A minibinder against a secreted protein from Streptomycetaceae

Target, a secreted Streptomycetaceae protein or possibly one domain of it: MAAVIVGLGVWWLLKSLADSWAPPDDHVAASDRRVCPQTSMNNDPLADATSHFELVLPRGATGVVFTATVGGLQGDSDLSLRFTTTAAGLASFLTASRISPPTPTTRVTDGDWTIFPSSSKPTGPCGLTPPVGPHMVYSQDQPDGPMGSSPRSVAVDMTDPAHPVVWVDALDI

Starting binder, a minibinder of 71 residues: SSPFNVYEVYEYYRDNFPPEVQEILEELAKKYRYDPDAFLEEARRRLEEAGYIGWYYYLLILIHYAKVLQQ

Backbone model:
Amino acid sequence: MAAVIVGLGVWWLLKSLADSWAPPDDHVAASDRRVCPQTSMNNDPLADATSHFELVLPRGATGVVFTATVGGLQGDSDLSLRFTTTAAGLASFLTASRISPPTPTTRVTDGDWTIFPSSSKPTGPCGLTPPVGPHMVYSQDQPDGPMGSSPRSVAVDMTDPAHPVVWVDALDI
Amino acid sequence: SSPFNVYEVYEYYRDNFPPEVQEILEELAKKYRYDPDAFLEEARRRLEEAGYIGWYYYLLILIHYAKVLQQ
């Protein structure tokens, strides 16, 4: 009786540690073609990540690619996401996700943000990189409530204003 | 339903724009108060001509954002 309980406890502890060290199990996200195949880390479902960061993707978003971890090794969560939408879809995304348009403060006159800390500007999923230039609009905020310390960085590519491309990084550490 | 008023939106965000852009947008927002498409088309032209095209993309996001909030 006691030996079985101790053995199960030790086994459970070792399994928990091994799961923490194992390469990501991409079986959870394997059926979602929007997950980046170049990223071998464990990817959680997009809906779990967007729910965690209080992000509401617009209906009819296209070109969706992402990487996501919810509740990593130290409870860390992160999301890197790109999608294409319409002007109305962009506005719905911002309002439903409670992302205010940026207030220009330290922005340079060429339309670029001040350089964020190393975790700042969206870096793009799957080795994709957001373009730079005057057609880019950046925003960063911290949502209210339990996730209020979880910054969300958004870059909007307005090269085609009818079909803006949205780049999102979100991090909860 | 009230028509969408670009002048009220511009006035709410006015202090976010530099004075040179404010002069352009104030004129256009009064002229096209209830015509956001015409407002944005002329704003694009005037801001690009004056070297402020980045402020047009910011304005474009603001106007669409405000339209959703009105709904």

The site was largely nonpolar. On the target it comprised a helix bearing A87, L90, A91, L94 and T95, strand residues V137 and V156, and loops presenting P101, P102, P104, P134, H135, M158 and P161. The binder met this surface chiefly through its fourth helix, from I53 to L69, with N16 reaching over from its first helix.

All structures and binding effects described here were predicted by computation, and none was measured in a laboratory. Each mutant was made from, and compared with, the best design up to that point, called the reference. The starting binder was the first reference.

1. L69Q left predicted affinity essentially unchanged. Near the end of the binder's fourth helix, L69 had rested against target T95, and glutamine formed a hydrogen bond to that same residue. Threonine offers both a methyl group and a hydroxyl, so it can partner either kind of side chain. The exchange was apparently an even one, and the mutation was not kept.

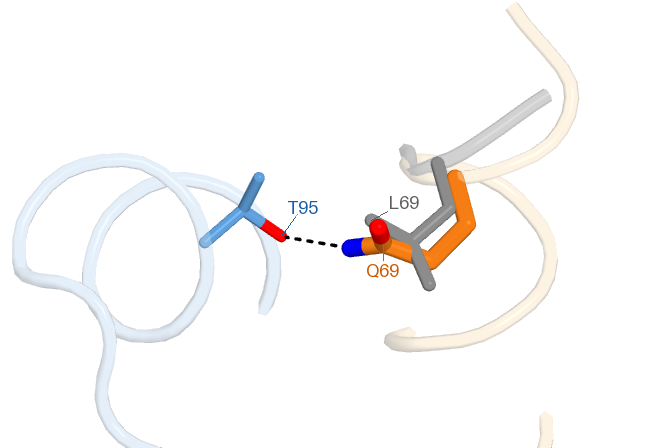
Binder mutation L69Q beside target T95, with the old side chain in gray, the new one in orange and target residues in blue. These views use one predicted model apiece and draw its polar contacts as dashes; the text counts only contacts that most of the models share.

2. The double mutant Y58M, I61V was computed to be strongly unfavorable. In the reference, binder Y58 lay against target P102 and P104 and hydrogen-bonded to the backbone of P102, while binder I61 sat among target L90, V137, V156 and M158. No reliable binding mode emerged for the mutant. Methionine lacks both the ring and the hydroxyl of tyrosine, and valine is a carbon shorter than isoleucine, so either change could have weakened the center of the interface.

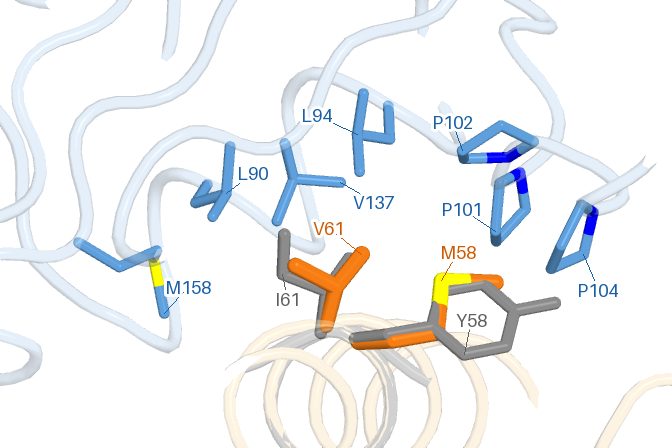
Binder mutations Y58M and I61V laid onto the earlier design's pose, with target L90, L94, P101, P102, P104, V137 and M158.

3. With Y65W, predicted affinity was lower. Binder Y65 had bridged L94 and T95 on the target helix and P101 in the following loop. Tryptophan preserved the aromatic character, but the mutant could not be placed on the target with confidence. Its broader, fused ring may have fitted poorly between helix and loop.

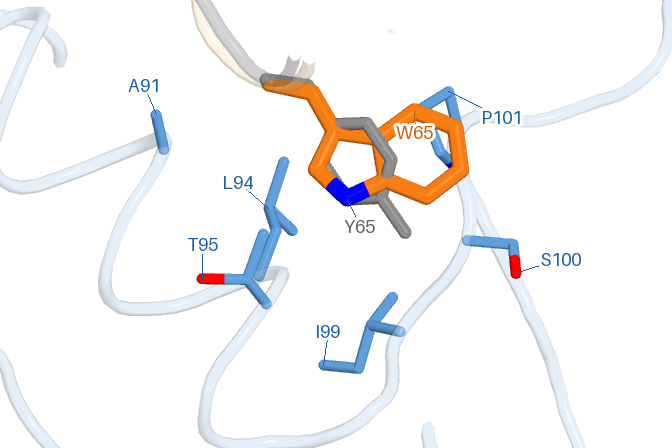
Binder mutation Y65W laid onto the earlier design's pose, near target A91, L94, T95, I99, S100 and P101.

4. I61P was computed to be unfavorable. The binder's isoleucine had reached into the hydrophobic patch of target L90, V137, V156 and M158, and the proline mutant had no dependable pose. Proline has a short reach and no backbone amide hydrogen to donate within a helix. Lost packing, a distorted helix or both could account for the result.

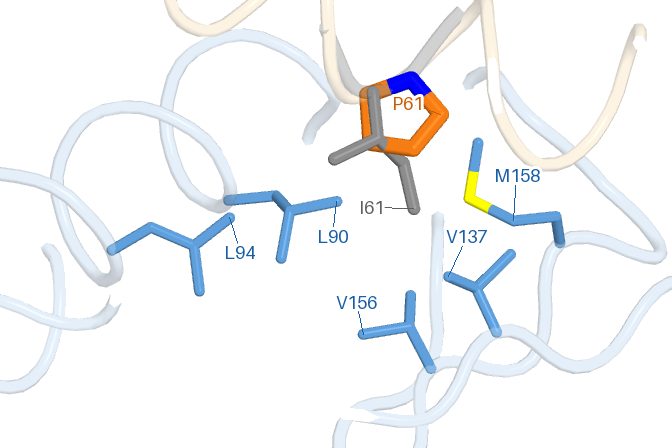
Binder mutation I61P laid onto the earlier design's pose, with target L90, L94, V137, V156 and M158.

5. Predicted affinity also fell with I61T. Threonine retains the branched shape of isoleucine, but it is smaller and would bring a hydroxyl to the same nonpolar patch around target V137 and M158. The mutant's placement was uncertain. Taken with the proline result, this suggested that binder position 61 needed a substantial hydrophobic side chain.

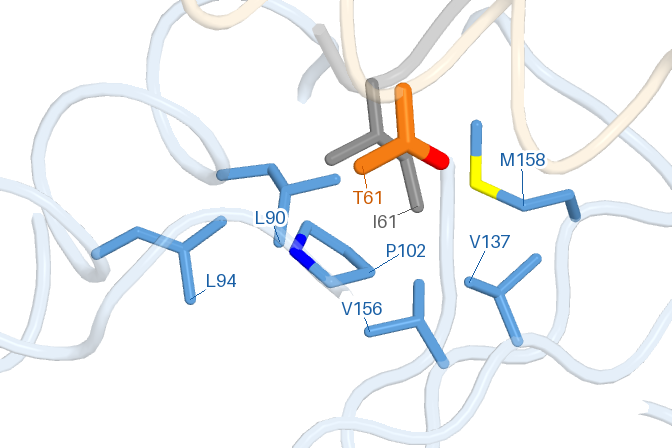
Binder mutation I61T among target L90, L94, P102, V137, V156 and M158.

6. I53M was computed to be neutral. Binder I53, at the beginning of the fourth helix, had touched target P134, whereas the more flexible methionine made no persistent contact with the target. Since that loss carried no evident cost, the original contact probably contributed little. The reference kept its isoleucine.

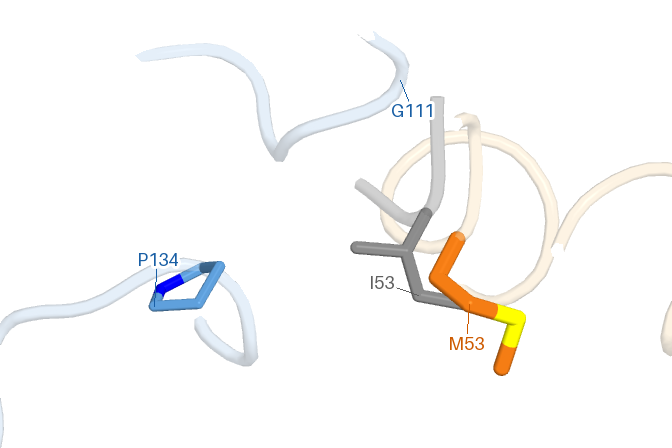
Binder mutation I53M with target G111 and P134.

7. L69S made no appreciable difference to predicted affinity. The small serine only grazed target T95, against which the binder's leucine had packed. Leucine, glutamine and serine had now performed alike, which implied that this peripheral position supplied little of the modelled binding. L69 was retained.

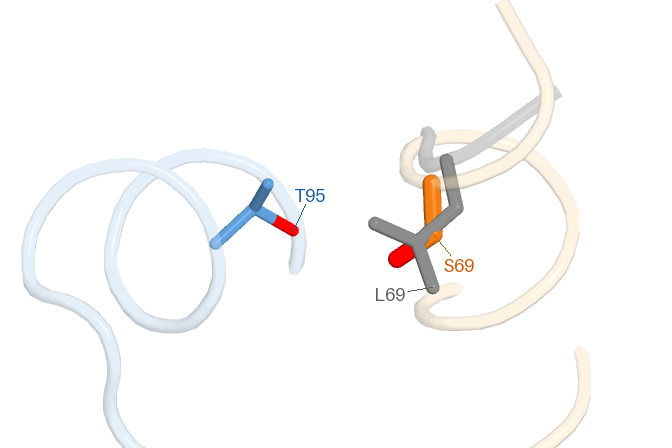
Binder mutation L69S next to target T95.

8. For I53F, predicted affinity was lower. The binder's isoleucine had contacted only target P134, and with phenylalanine the binding mode was no longer well defined. Loss of that contact was an unlikely explanation, because methionine had given it up without penalty. The rigid ring may instead have crowded the target or the binder's own fold, although the contacts did not establish this.

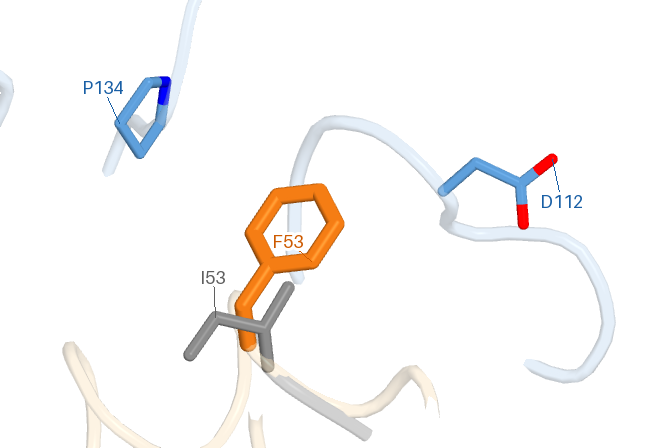
Binder mutation I53F with target D112 and P134.

9. Together, L62F and V68L were computed to be unfavorable. Binder L62 had leaned on target P101, and binder V68 on A91 and T95 of the target helix. Both replacements were larger and still hydrophobic, yet the mutant yielded no trustworthy pose. One of them may have had the wrong shape for its surroundings, but the pair did not reveal which.

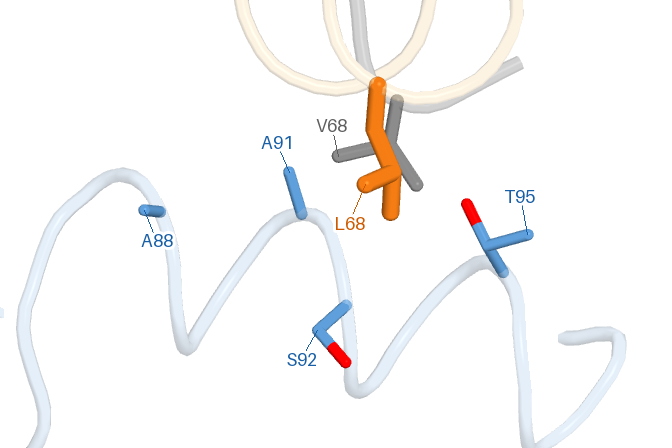
Binder mutation V68L facing target A88, A91, S92 and T95.

10. N16H was computed to have little effect. From the binder's first helix, N16 had touched target P104, and histidine extended this contact to T103. A slightly wider footprint at the rim of the site, where side chains tend to remain partly solvated, apparently added little. The mutation was not carried forward.

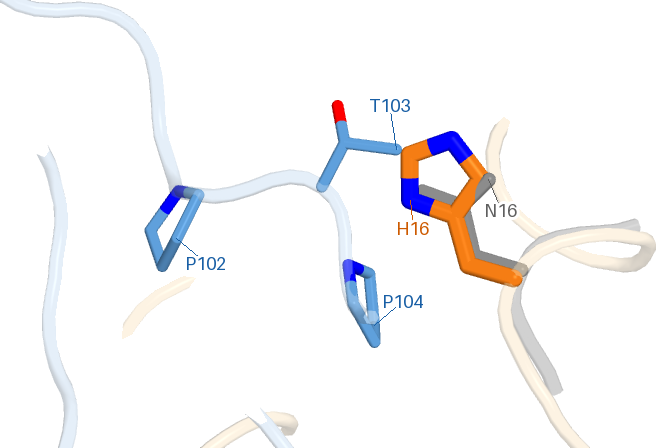
Binder mutation N16H near target P102, T103 and P104.

11. The combination Y58W, Y65A lowered predicted affinity. Tryptophan kept a ring at binder position 58 but lacked the tyrosine hydroxyl, the likely donor to the backbone of target P102. Alanine at binder position 65 removed the ring that had covered target L94, T95 and P101. The resulting pose was too uncertain to interpret, and either change might have been responsible.

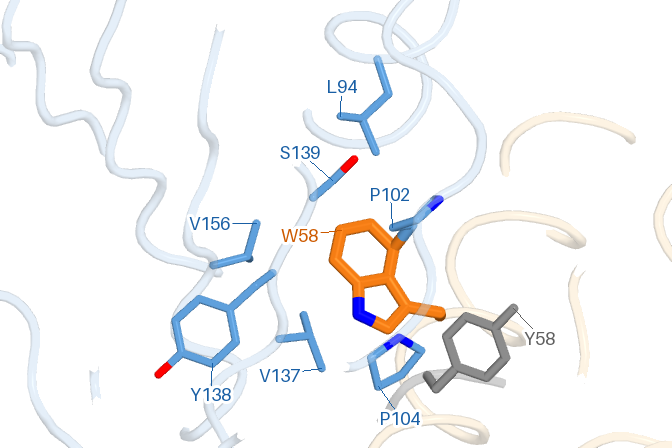
Binder mutation Y58W with target L94, P102, P104, V137, Y138, S139 and V156.

12. Predicted affinity dropped sharply with Y57I, Y58V. Binder Y57 had spread over target P134, H135 and M158, while its neighbor Y58 engaged target P102 and P104. No convincing binding mode was found without them. Aromatic faces pack well against proline rings, and two short, branched side chains probably could not reproduce those surfaces or the hydrogen bond to P102. Their separate contributions remained unknown.

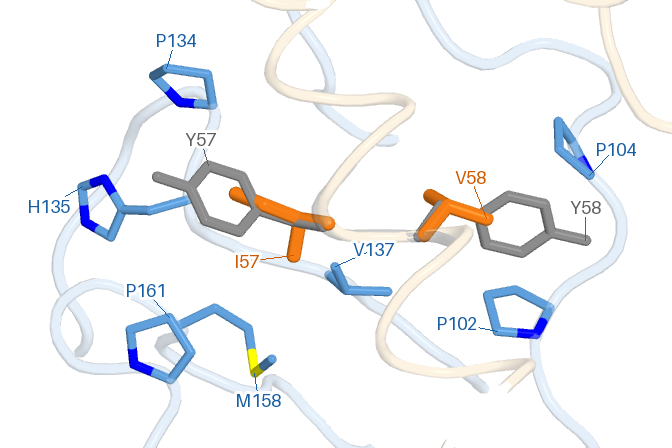
Binder mutations Y57I and Y58V laid onto the earlier design's pose, with target P102, P104, P134, H135, V137, M158 and P161.

13. Y58L paired with L60A was computed to be unfavorable. Leucine could not supply the hydrogen bond from binder position 58 to target P102, and alanine shortened the binder side chain that had met target M158 and P161. The mutant's position on the target was unresolved. Every mutant lacking Y58 had fared worse than the reference, which pointed to its importance, but each had also carried a second mutation.

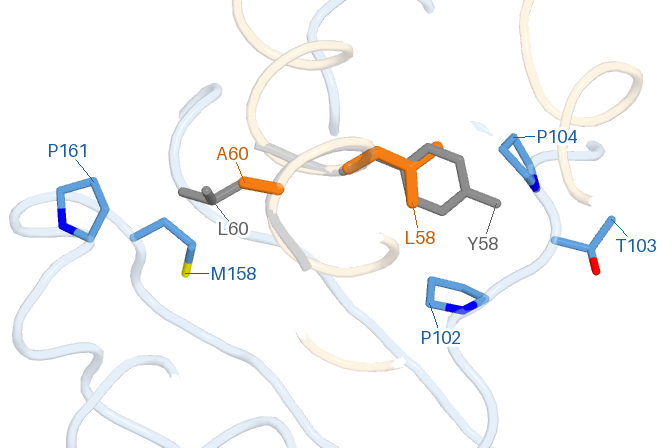
Binder mutations Y58L and L60A laid onto the earlier design's pose, near target P102, T103, P104, M158 and P161.

14. With V68Y, predicted affinity was higher. Binder V68 had contacted target A91 and T95, and tyrosine kept both while adding S92. These small residues leave a fairly open face on the target helix, which a flat ring could plausibly cover better than valine. Leucine had been tried here only alongside L62F, so that result had not ruled out a larger residue. The V68Y mutant became the reference.

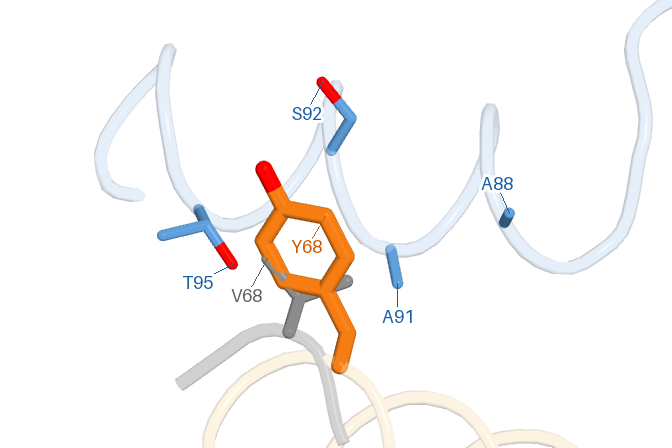
Binder mutation V68Y facing target A88, A91, S92 and T95.

15. The double mutant G54E, L60V was computed to be strongly favorable. Binder G54 had scarcely reached target W113 and P134, whereas glutamate lay against P104 and P134. Valine at binder position 60 kept the contact with target M158 but gave up P161. The pose shifted, and binder I61 lost touch with target V156. Glutamate may have filled a gap with its methylene groups and stabilized the helix relative to glycine, or the shorter valine may have let the binder settle differently. Neither was tested alone, and both entered the new reference.

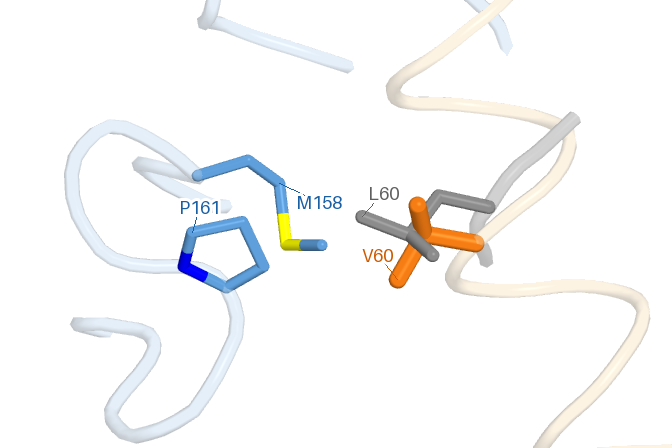
Binder mutation L60V with target M158 and P161.

16. I61Y raised predicted affinity. In the reference, binder I61 touched target L90, P102, V137 and M158. Tyrosine gave up L90, kept the others, and added L94, P101 and V156. As the pose shifted again, contacts seen in the starting design returned: binder N16 met target P104, binder Y58 hydrogen-bonded to the backbone of target P102, and binder position 60 reached target P161. The large ring appeared to span the hydrophobic patch more fully, consistent with the poor showing of smaller residues here. This mutant became the reference, retaining G54E, L60V and V68Y.

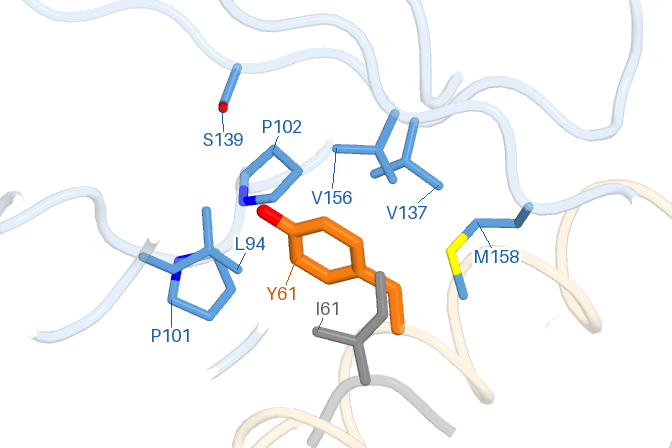
Binder mutation I61Y among target L94, P101, P102, V137, S139, V156 and M158.

17. V60P left predicted affinity about where it was. Binder V60 had contacted target M158 and P161, but the mutant adopted a different pose in which the proline met target P102. The contacts did not explain why a residue that usually disrupts helices was tolerated. Because the binding mode changed, the result did not show that proline suited the original site, and V60 was kept.

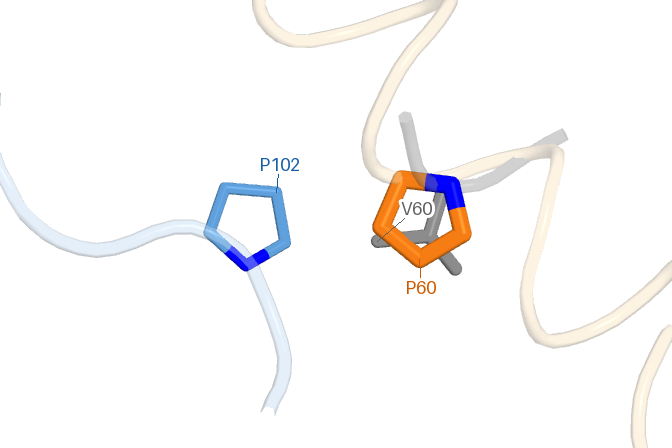
Binder mutation V60P with target P102, the old binder laid onto the new pose.

The best design overall was mutant 16, which carried G54E, L60V, I61Y and V68Y. Its predicted affinity was far higher than that of the starting binder, and its interface was modelled with confidence.

Final binder: SSPFNVYEVYEYYRDNFPPEVQEILEELAKKYRYDPDAFLEEARRRLEEAGYIEWYYYLVYLIHYAKYLQQ

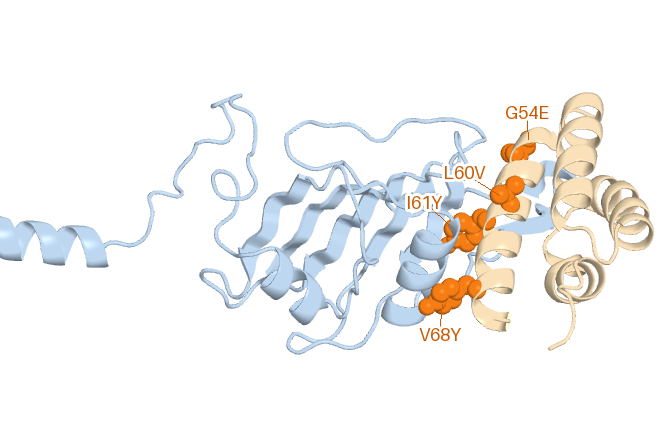
The whole final complex, with the target in pale blue, the binder in pale orange and the side chains that differ from the start as orange spheres.

The predictions favored a binder helix that presented a series of tyrosines to the target's prolines and hydrophobic residues. At the center, binder position 61 called for a large side chain, with tyrosine spanning target L94, P101, P102, V137, V156 and M158. Binder Y58 combined ring packing with a hydrogen bond to the target's P102 backbone, and binder Y57 covered target P134, H135 and M158, though neither was mutated alone. Tyrosine was also preferred at binder position 65, against target L94 and P101, and at 68, over target A91, S92 and T95.

Around these rings, the predictions favored binder E54 and V60 as a pair, the former finally lying against target I115 and P134 and the latter against M158 and P161. Binder W55, L62 and H64 added contacts whose individual value was not established. Binder positions 16 and 69 tolerated the polar replacements tried, and 53 accepted methionine. The computed results argued against proline or threonine at 61, phenylalanine at 53, tryptophan at 65, and every tested combination that removed Y58.